The surface this nanobody covers is made mostly of β-strands, with exposed hydrophobic side chains, a stretch of backbone open to hydrogen bonding, and polar and charged residues alongside. It belongs to the U6 snRNA-associated Sm-like protein LSm8 from leotiomyceta.

The target sequence: MSFIPVKEYLNSVVRVITIDGRTYQGVLTAIDNQTNLVLTSTEERTIQPAESDAENKLEPMGVFIIRGDLVLMCGLVDEEMDASIDWMKVKGGPIESTKHT

The starting nanobody: QVQLVESGGGMVQPGGSLRLSCAASGFTFSEAIMSWVRRAPGKGPEWVSTILWNSSLTYYADSVKGRFTISRDNAKNTLYLQMNSLKPEDTALYYCARGRPISRIEDGYDYWGQGTQVTVSS

In silico complex, binder last:
Amino acid sequence: MSFIPVKEYLNSVVRVITIDGRTYQGVLTAIDNQTNLVLTSTEERTIQPAESDAENKLEPMGVFIIRGDLVLMCGLVDEEMDASIDWMKVKGGPIESTKHT
Amino acid sequence: QVQLVESGGGMVQPGGSLRLSCAASGFTFSEAIMSWVRRAPGKGPEWVSTILWNSSLTYYADSVKGRFTISRDNAKNTLYLQMNSLKPEDTALYYCARGRPISRIEDGYDYWGQGTQVTVSS
Repeated sequence: MSFIPVKEYLNSVVRVITIDGRTYQGVLTAIDNQTNLVLTSTEERTIQPAESDAENKLEPMGVFIIRGDLVLMCGLVDEEMDASIDWMKVKGGPIESTKHT
Repeated sequence: QVQLVESGGGMVQPGGSLRLSCAASGFTFSEAIMSWVRRAPGKGPEWVSTILWNSSLTYYADSVKGRFTISRDNAKNTLYLQMNSLKPEDTALYYCARGRPISRIEDGYDYWGQGTQVTVSS
């Protein structure tokens, strides 16, 4: 895991996937030398697979802590694309609307 | 095993001050997010304050902001809470708590100590 790309996201909206498969989106407010993350205005997003009848869930978390060794992925959110998606209806993976360059 | 031992509580008059300490062992203290949580008689737990692993960021409940100061000494594995301008509503059992690795700061704890009693009364 590289510190450099995540540190560049400081004070930006990020989406974090943890090694247990959970997805959190919020403002990256702090990062330490061990890549421990503090997110603010954080939302946990539970996006169901296409086969599931269960509902998606968007749960506010407030100030949220993620230990760096439990981060699978952290990406910068494309806020315009993110706002255009009905996250309650989407199915599949949690990576949509992150910037890819 | 994880141990958190609070101390420094006592009886104090309104407007007084106390400093709480929490001795931690059984884990790498310098990597942990630490919090103070209090439980007043007949109430559920109330988050008081959180400090990040290297003291760079601190967070406080509105009810204590400006009066309480959280700090830590990673060399001594000790968490502190300086409580000034104490009020009767600060009367509670104060717990030192360790944050879970993935959690909200207000309620994501995996270990607490036994607590230290703070009583503010005239």

Residues are numbered sequentially along each chain, without an antibody numbering scheme. At the outset, the binder's CDR3 makes backbone hydrogen bonds from P101, S103 and I105 to the target's R67, I65 and V63, respectively. CDR2 lies over target D32, N36, V38 and V63, while CDR1 touches target Q34 and I65.

Every structure here is computed, and every outcome comes from comparing modelled interfaces, with nothing measured. Each round makes one or two mutations in the parent, meaning the best binder design so far.

If you try W53G/I102F in the binder, what do you anticipate for binding?

Prediction: A large decline, so the starting design remains the parent. There, W53 rests on target D32, N36 and V38, and I102 sits among target T18, Y24, F64, I66 and L70. The variant cannot be placed reliably on the target. Glycine removes a broad ring and phenylalanine may crowd a hydrophobic pocket, but we cannot divide the blame between them.

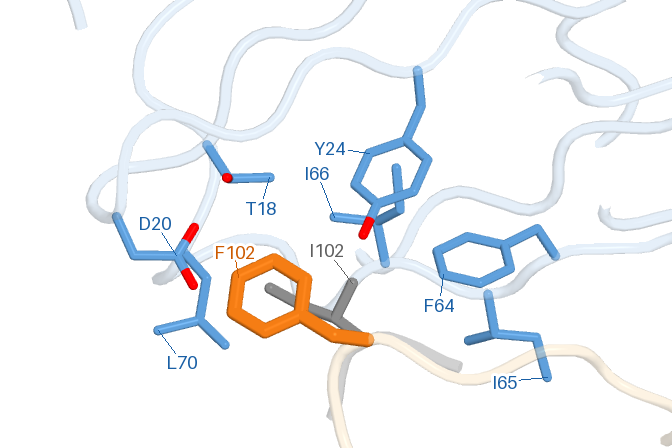
Binder mutation I102F beside target T18, Y24, F64, I66 and L70, with the old side chain gray, the new one orange and target residues blue. These views use one predicted model apiece and draw its polar contacts as dashes; the text goes by what most predictions agree on, which may be fewer bonds.

Would W53Q/Y59L be a gain or a loss for binding to the target?

Prediction: A gain, and this variant becomes the parent. Binder Q53 trades the tryptophan's packing for a hydrogen bond to target N36 and contact with R67. Binder L59 lies against target V38 and I65, whereas the tyrosine touches V63. The whole pose shifts, taking binder L52 from target V38 to N36 and bringing binder L57 onto target I31 and D32. Amide meeting amide and leucine meeting aliphatic neighbours both make chemical sense, though neither is tested alone.

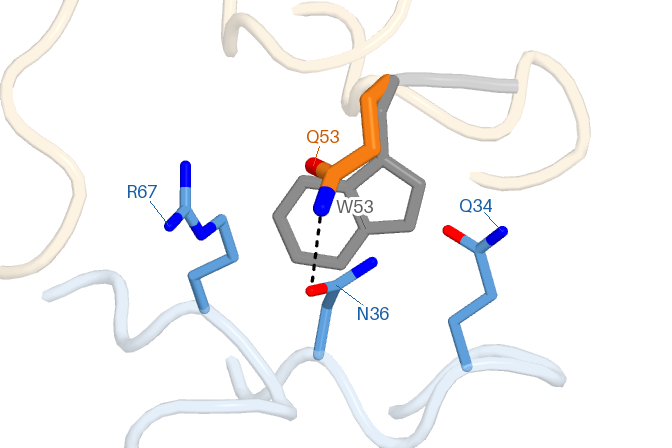
Binder mutation W53Q near target Q34, N36 and R67, with the old binder laid onto the new pose.

How does the N54D/L57K variant bind compared with the parent?

Prediction: Far more weakly. The parent's N54 only grazes target D32 and Q34, while its L57 packs against target A30, I31 and D32. No dependable arrangement emerges for the variant. An aspartate could repel target D32, and lysine could be a poor substitute for the leucine's nonpolar surface.

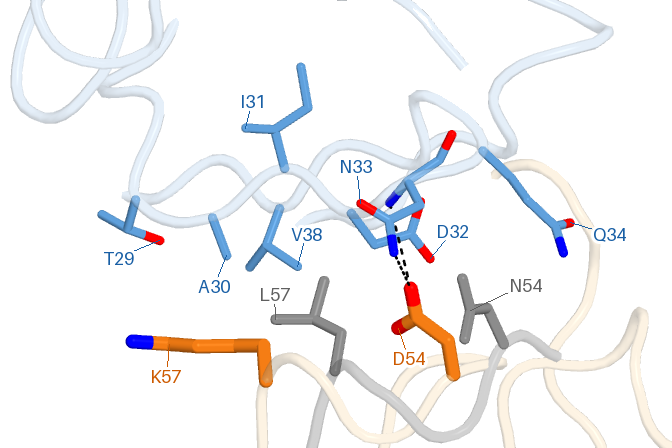
Binder mutations N54D/L57K with target A30, I31, D32 and Q34.

Suppose you try Q53Y: what outcome do you expect?

Prediction: Essentially no change, and the parent keeps Q53. The glutamine hydrogen-bonds to target N36 and touches R67; the tyrosine gives up that bond and leans on target Q34, N36 and R67. Broader packing seems to make up for the lost polar interaction.

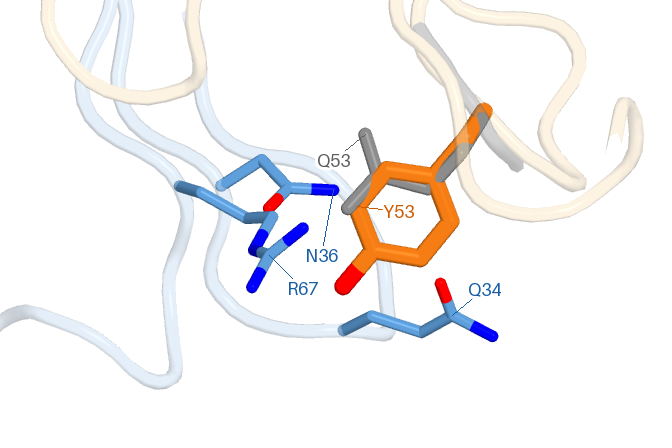
Binder mutation Q53Y among target Q34, N36 and R67.

Is L57F/L59Y a gain or a loss?

Prediction: A loss. At binder position 57, phenylalanine keeps target A30 and reaches V38, but lets go of I31 and D32. At 59, tyrosine leaves the leucine's place on target V38 and I65 and only brushes T40 and V63. Binder L52 picks up target D32, yet the two rings together appear to fit these strands less well than two leucines.

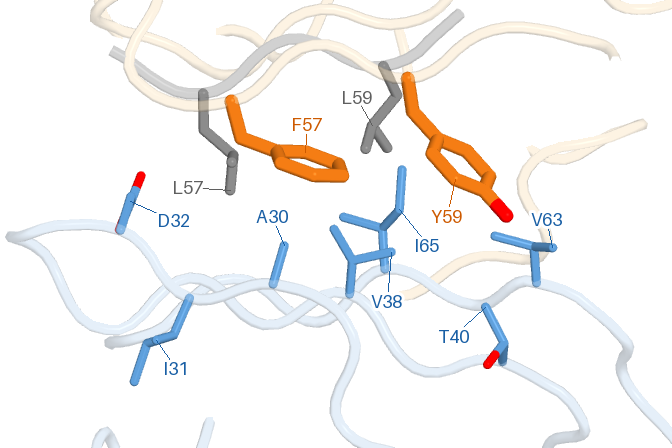
Binder mutations L57F/L59Y with target A30, I31, D32, V38, T40, V63 and I65.

How would you describe the binding of I102Y next to that of the parent?

Prediction: It is weaker. The tyrosine retains the isoleucine's contacts with target T18, Y24, F64, I66 and L70 and adds hydrogen bonds to target D20 and R22. Binder T50 also gains contact with target I65. These contacts do not explain the decline, so be wary of judging a design by how much it touches.

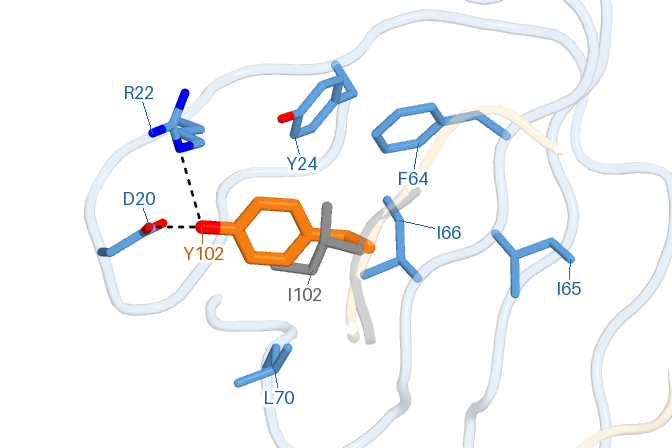
Binder mutation I102Y with target D20, R22, Y24, F64, I66 and L70.

What do you anticipate if the binder carries N54D/I102N?

Prediction: A decline. Binder position 54, previously in light contact, now holds a negative charge close to target D32. Binder N102 keeps target F64, I66 and L70 and hydrogen-bonds to the backbone of R67, but loses T18 and Y24. Binder Q53 also parts from target R67, and binder L57 from target I31 and D32. Charge repulsion and a polar amide in a greasy pocket are both plausible costs.

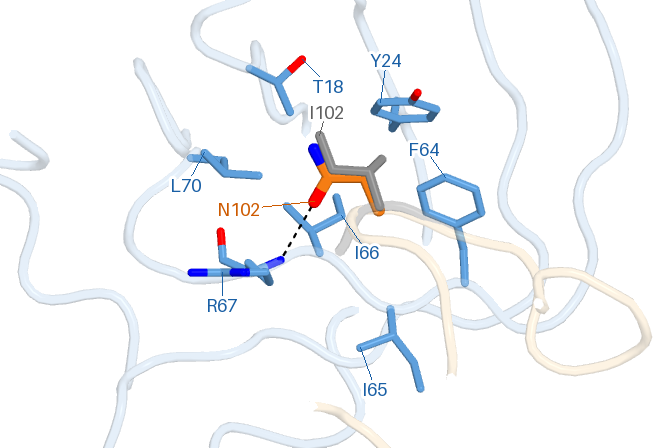
Binder mutation I102N with target T18, Y24, F64, I66, R67 and L70.

Would binding gain or lose from E31D/P101L?

Prediction: It loses heavily. The parent's E31 hardly reaches target R67, whereas its P101 bonds to that residue's backbone and packs against target R67 and L70. The variant has no trustworthy pose to inspect. Proline may help hold CDR3 in shape, although the shorter acid at 31 could also contribute.

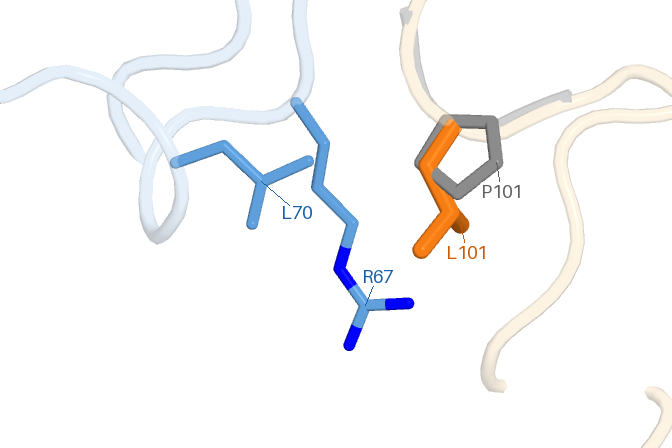
Binder mutation P101L beside target R67 and L70.

How does L59K/I102V compare with the parent in binding the target?

Prediction: It binds much more weakly, and where it would sit is uncertain. In the parent, L59 covers target V38 and I65, and I102 occupies the pocket around target F64 and I66. Lysine brings charge to the first patch and valine takes a carbon from the second, so either might undermine hydrophobic packing.

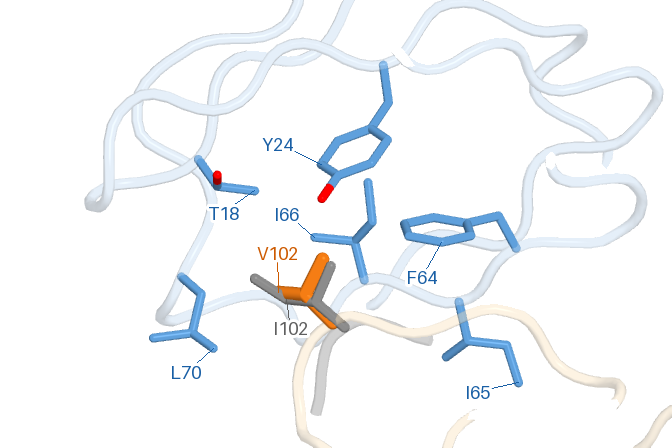
Binder mutation I102V with target T18, Y24, F64, I66 and L70.

If you make N54Y/I102W, what should happen to binding?

Prediction: A decline. Binder Y54 settles against target Q34, which the asparagine only skims. Binder W102 keeps target F64, I66 and L70 but exchanges T18 and Y24 for D20 and R22. The indole may be the wrong shape for the isoleucine's pocket, though this round does not isolate it.

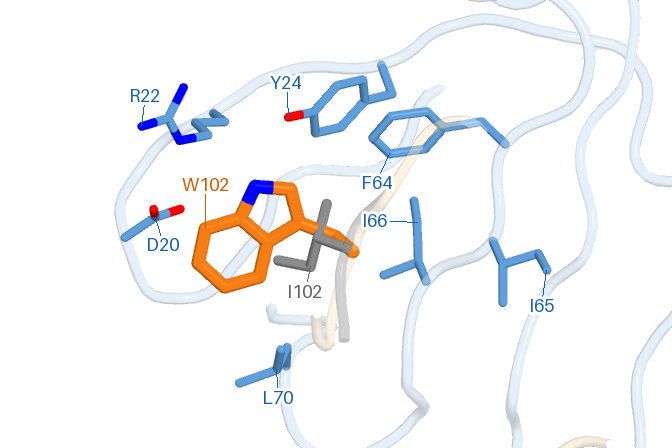
Binder mutation I102W with target D20, R22, Y24, F64, I66 and L70.

Does L57R count as a gain or a loss?

Prediction: A large loss. The parent's leucine lies across target A30, I31 and D32, and with arginine no convincing complex is found. You might expect a salt bridge to target D32, but a nearby acid does not guarantee one. Together with the earlier variant containing L57K, this suggests that the spot suits compact nonpolar packing better than a long, charged side chain.

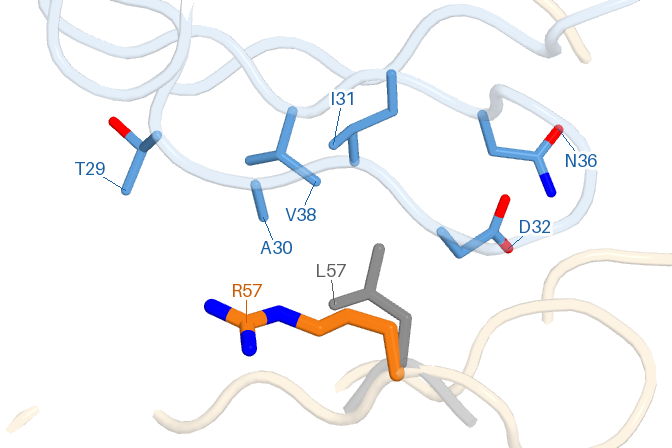
Binder mutation L57R near target A30, I31, D32, N36 and V38.

Set S103V/R104L beside the parent: how does it bind?

Prediction: Far more weakly. The parent's S103 pairs its backbone with target I65, and its R104 lies against target M61 and F64, a reminder that arginine offers packing surface as well as charge. The variant's placement is unreliable. Valine might crowd the backbone pairing, or leucine might lack the arginine's reach.

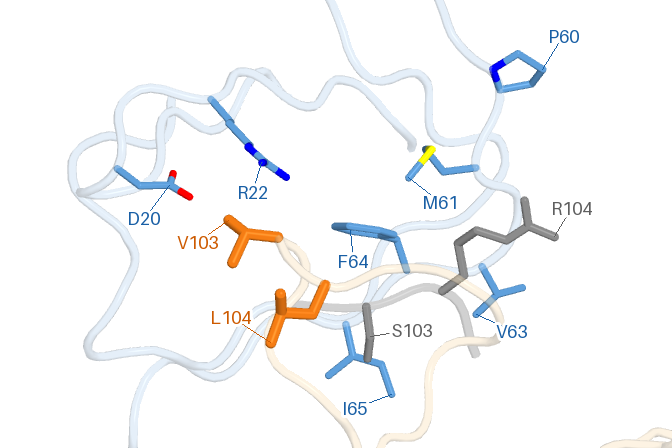
Binder mutations S103V/R104L, laid onto the parent's pose, near target M61, V63, F64 and I65.

What outcome would you anticipate from I33W?

Prediction: An improvement, and W33 is carried forward in the new parent. In the binder's CDR1, the isoleucine scarcely meets target I65, while the tryptophan packs against it. The larger side chain probably fills space left open over this hydrophobic residue. The gain comes even though binder L52 loses its packing with target N36, and binder Q53 with target R67.

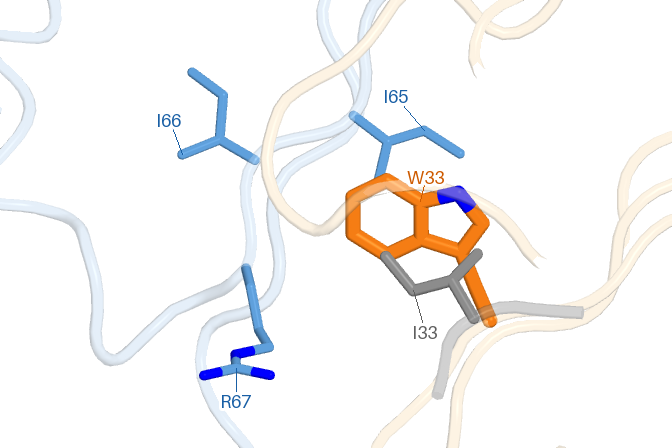
Binder mutation I33W beside target I65, I66 and R67.

Would W33V/I105F be a gain or a loss?

Prediction: A large loss, with no well-defined pose. The parent's W33 and I105 both touch target I65, and I105 also packs against target V63 and bonds to its backbone. Valine presumably gives up the tryptophan's reach, while phenylalanine may disturb the end of the paired stretch. Their separate effects are unknown.

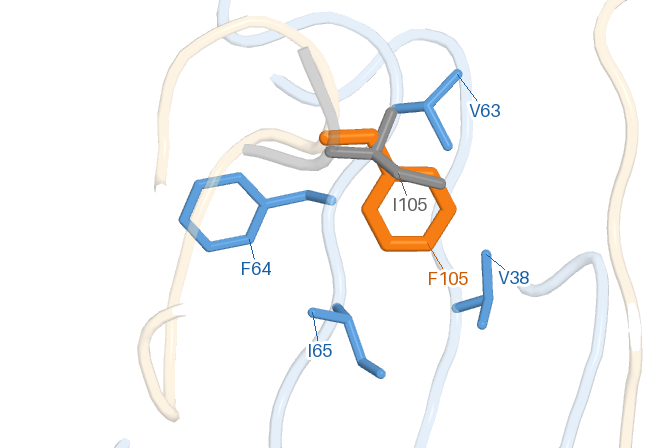
Binder mutation I105F with target V38, V63, F64 and I65.

How does Q53S/P101L bind relative to the parent?

Prediction: Much more weakly. Binder S53 replaces the glutamine's hydrogen bond to target N36 with bonds to D32 and contact with Q34. Binder L101 preserves the proline's backbone bond to target R67 and its packing with R67 and L70. Elsewhere, binder N54 meets target N33, and binder L52 leaves target I65. These changes do not readily explain so large a drop. Both variants containing P101L fare badly, but each carries another mutation.

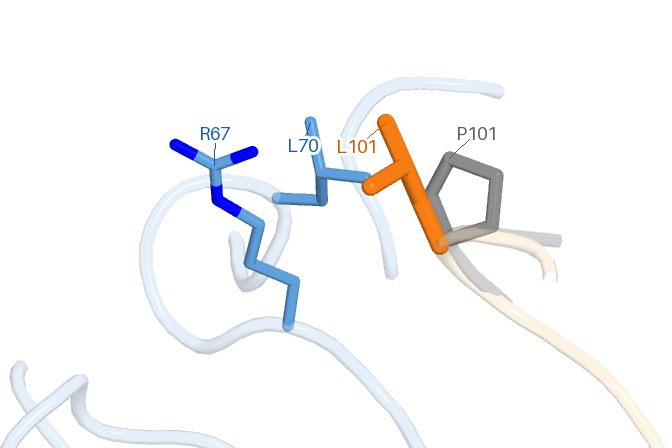
Binder mutation P101L with target R67 and L70.

If you try L52N, what do you expect for binding?

Prediction: A decline. The parent's leucine touches target D32 and I65; the asparagine hydrogen-bonds to D32 but loses that packing, while binder W33 gains contact with target N36. The new bond apparently fails to repay the lost nonpolar contact, perhaps because both partners must shed water to form it.

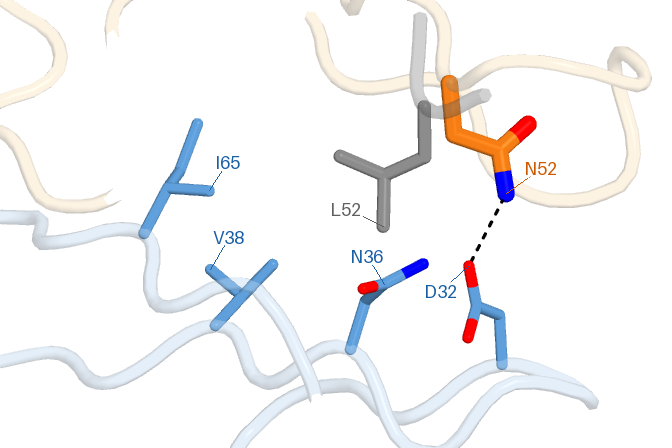
Binder mutation L52N among target D32, N36, V38 and I65.

Is S56D/G99Q a gain or a loss for binding?

Prediction: A gain, and both mutations pass into the parent. Binder S56 lightly touches target D32, whereas D56 has no consistent partner. Binder G99 makes no lasting contact, whereas Q99 packs against target I65. Meanwhile, binder E31 gains a salt bridge and a backbone hydrogen bond with target R67, binder W33 reaches target N36, and binder L52 and I105 release target I65. The new packing and charge pairing could account for the gain, but we cannot credit either mutation alone.

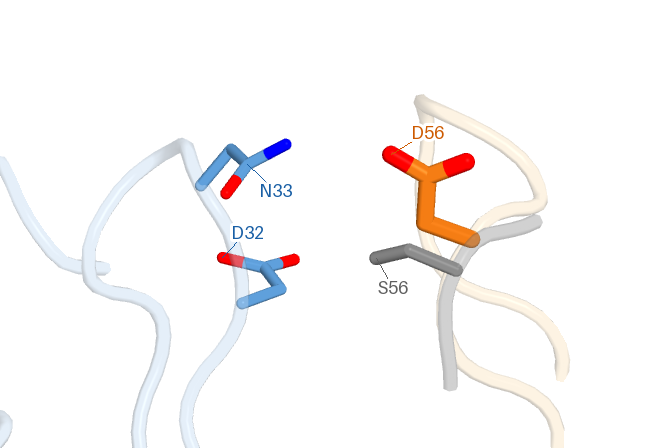
Binder mutation S56D near target D32 and N33.

How does the S103R variant bind compared with the parent?

Prediction: Far more weakly, so serine stays. Both residues make the same backbone hydrogen bond to target I65, and the contacts leave the result unexplained. A need for a small side chain here would fit both this round and S103V/R104L, but that remains an inference.

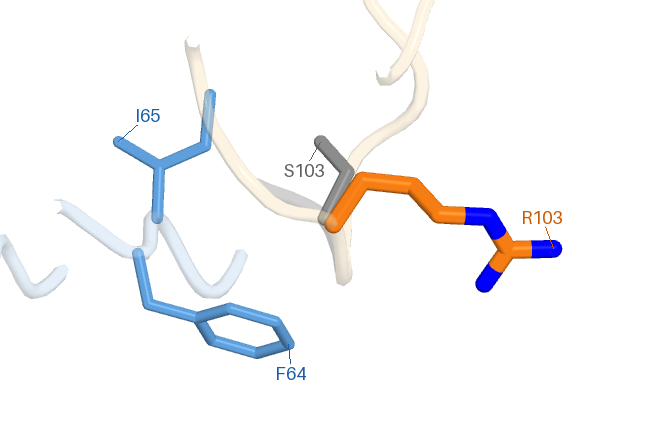
Binder mutation S103R beside target F64 and I65.

The best design of the series carries I33W/W53Q/S56D/Y59L/G99Q. It is predicted to bind far better than the starting nanobody, and its interface is modelled with confidence.

Its sequence: QVQLVESGGGMVQPGGSLRLSCAASGFTFSEAWMSWVRRAPGKGPEWVSTILQNSDLTLYADSVKGRFTISRDNAKNTLYLQMNSLKPEDTALYYCARQRPISRIEDGYDYWGQGTQVTVSS

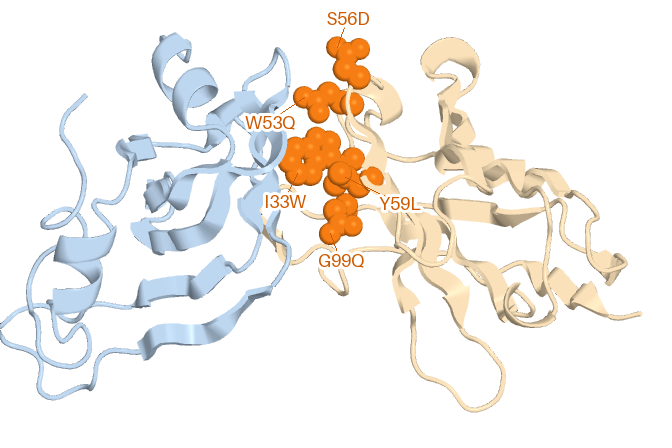
The whole final complex, with the target pale blue, the binder pale orange and the side chains that differ from the start as orange spheres.

So what does this target want from a binder? The predictions favor a CDR3 whose backbone pairs with target R67, I65 and V63 through binder P101, S103 and I105, with binder R104 lying on target M61 and F64. They favor isoleucine at binder position 102, in the pocket formed by target T18, Y24, F64, I66 and L70. Every variant replacing it does worse, although only tyrosine is tested alone.

Around that core, they favor a large aromatic residue at binder position 33, where tryptophan ultimately spans target N36, I65, I66 and R67. In CDR2 they favor leucines at 52, 57 and 59, which together cover target A30, D32, N36 and V38, while binder position 53 accepts glutamine or tyrosine against target N36. Binder D56 and Q99 are favored as a pair, accompanied by a salt bridge from binder E31 to target R67.

The predictions argue most directly against giving the binder arginine at 57 or 103, tyrosine at 102, or asparagine at 52. With less certainty, because the mutations come in pairs, they also discourage an acid at 54, lysine at 57 or 59, and replacing P101, R104 or I105. On this surface, an extra hydrogen bond is not enough to predict a better binder.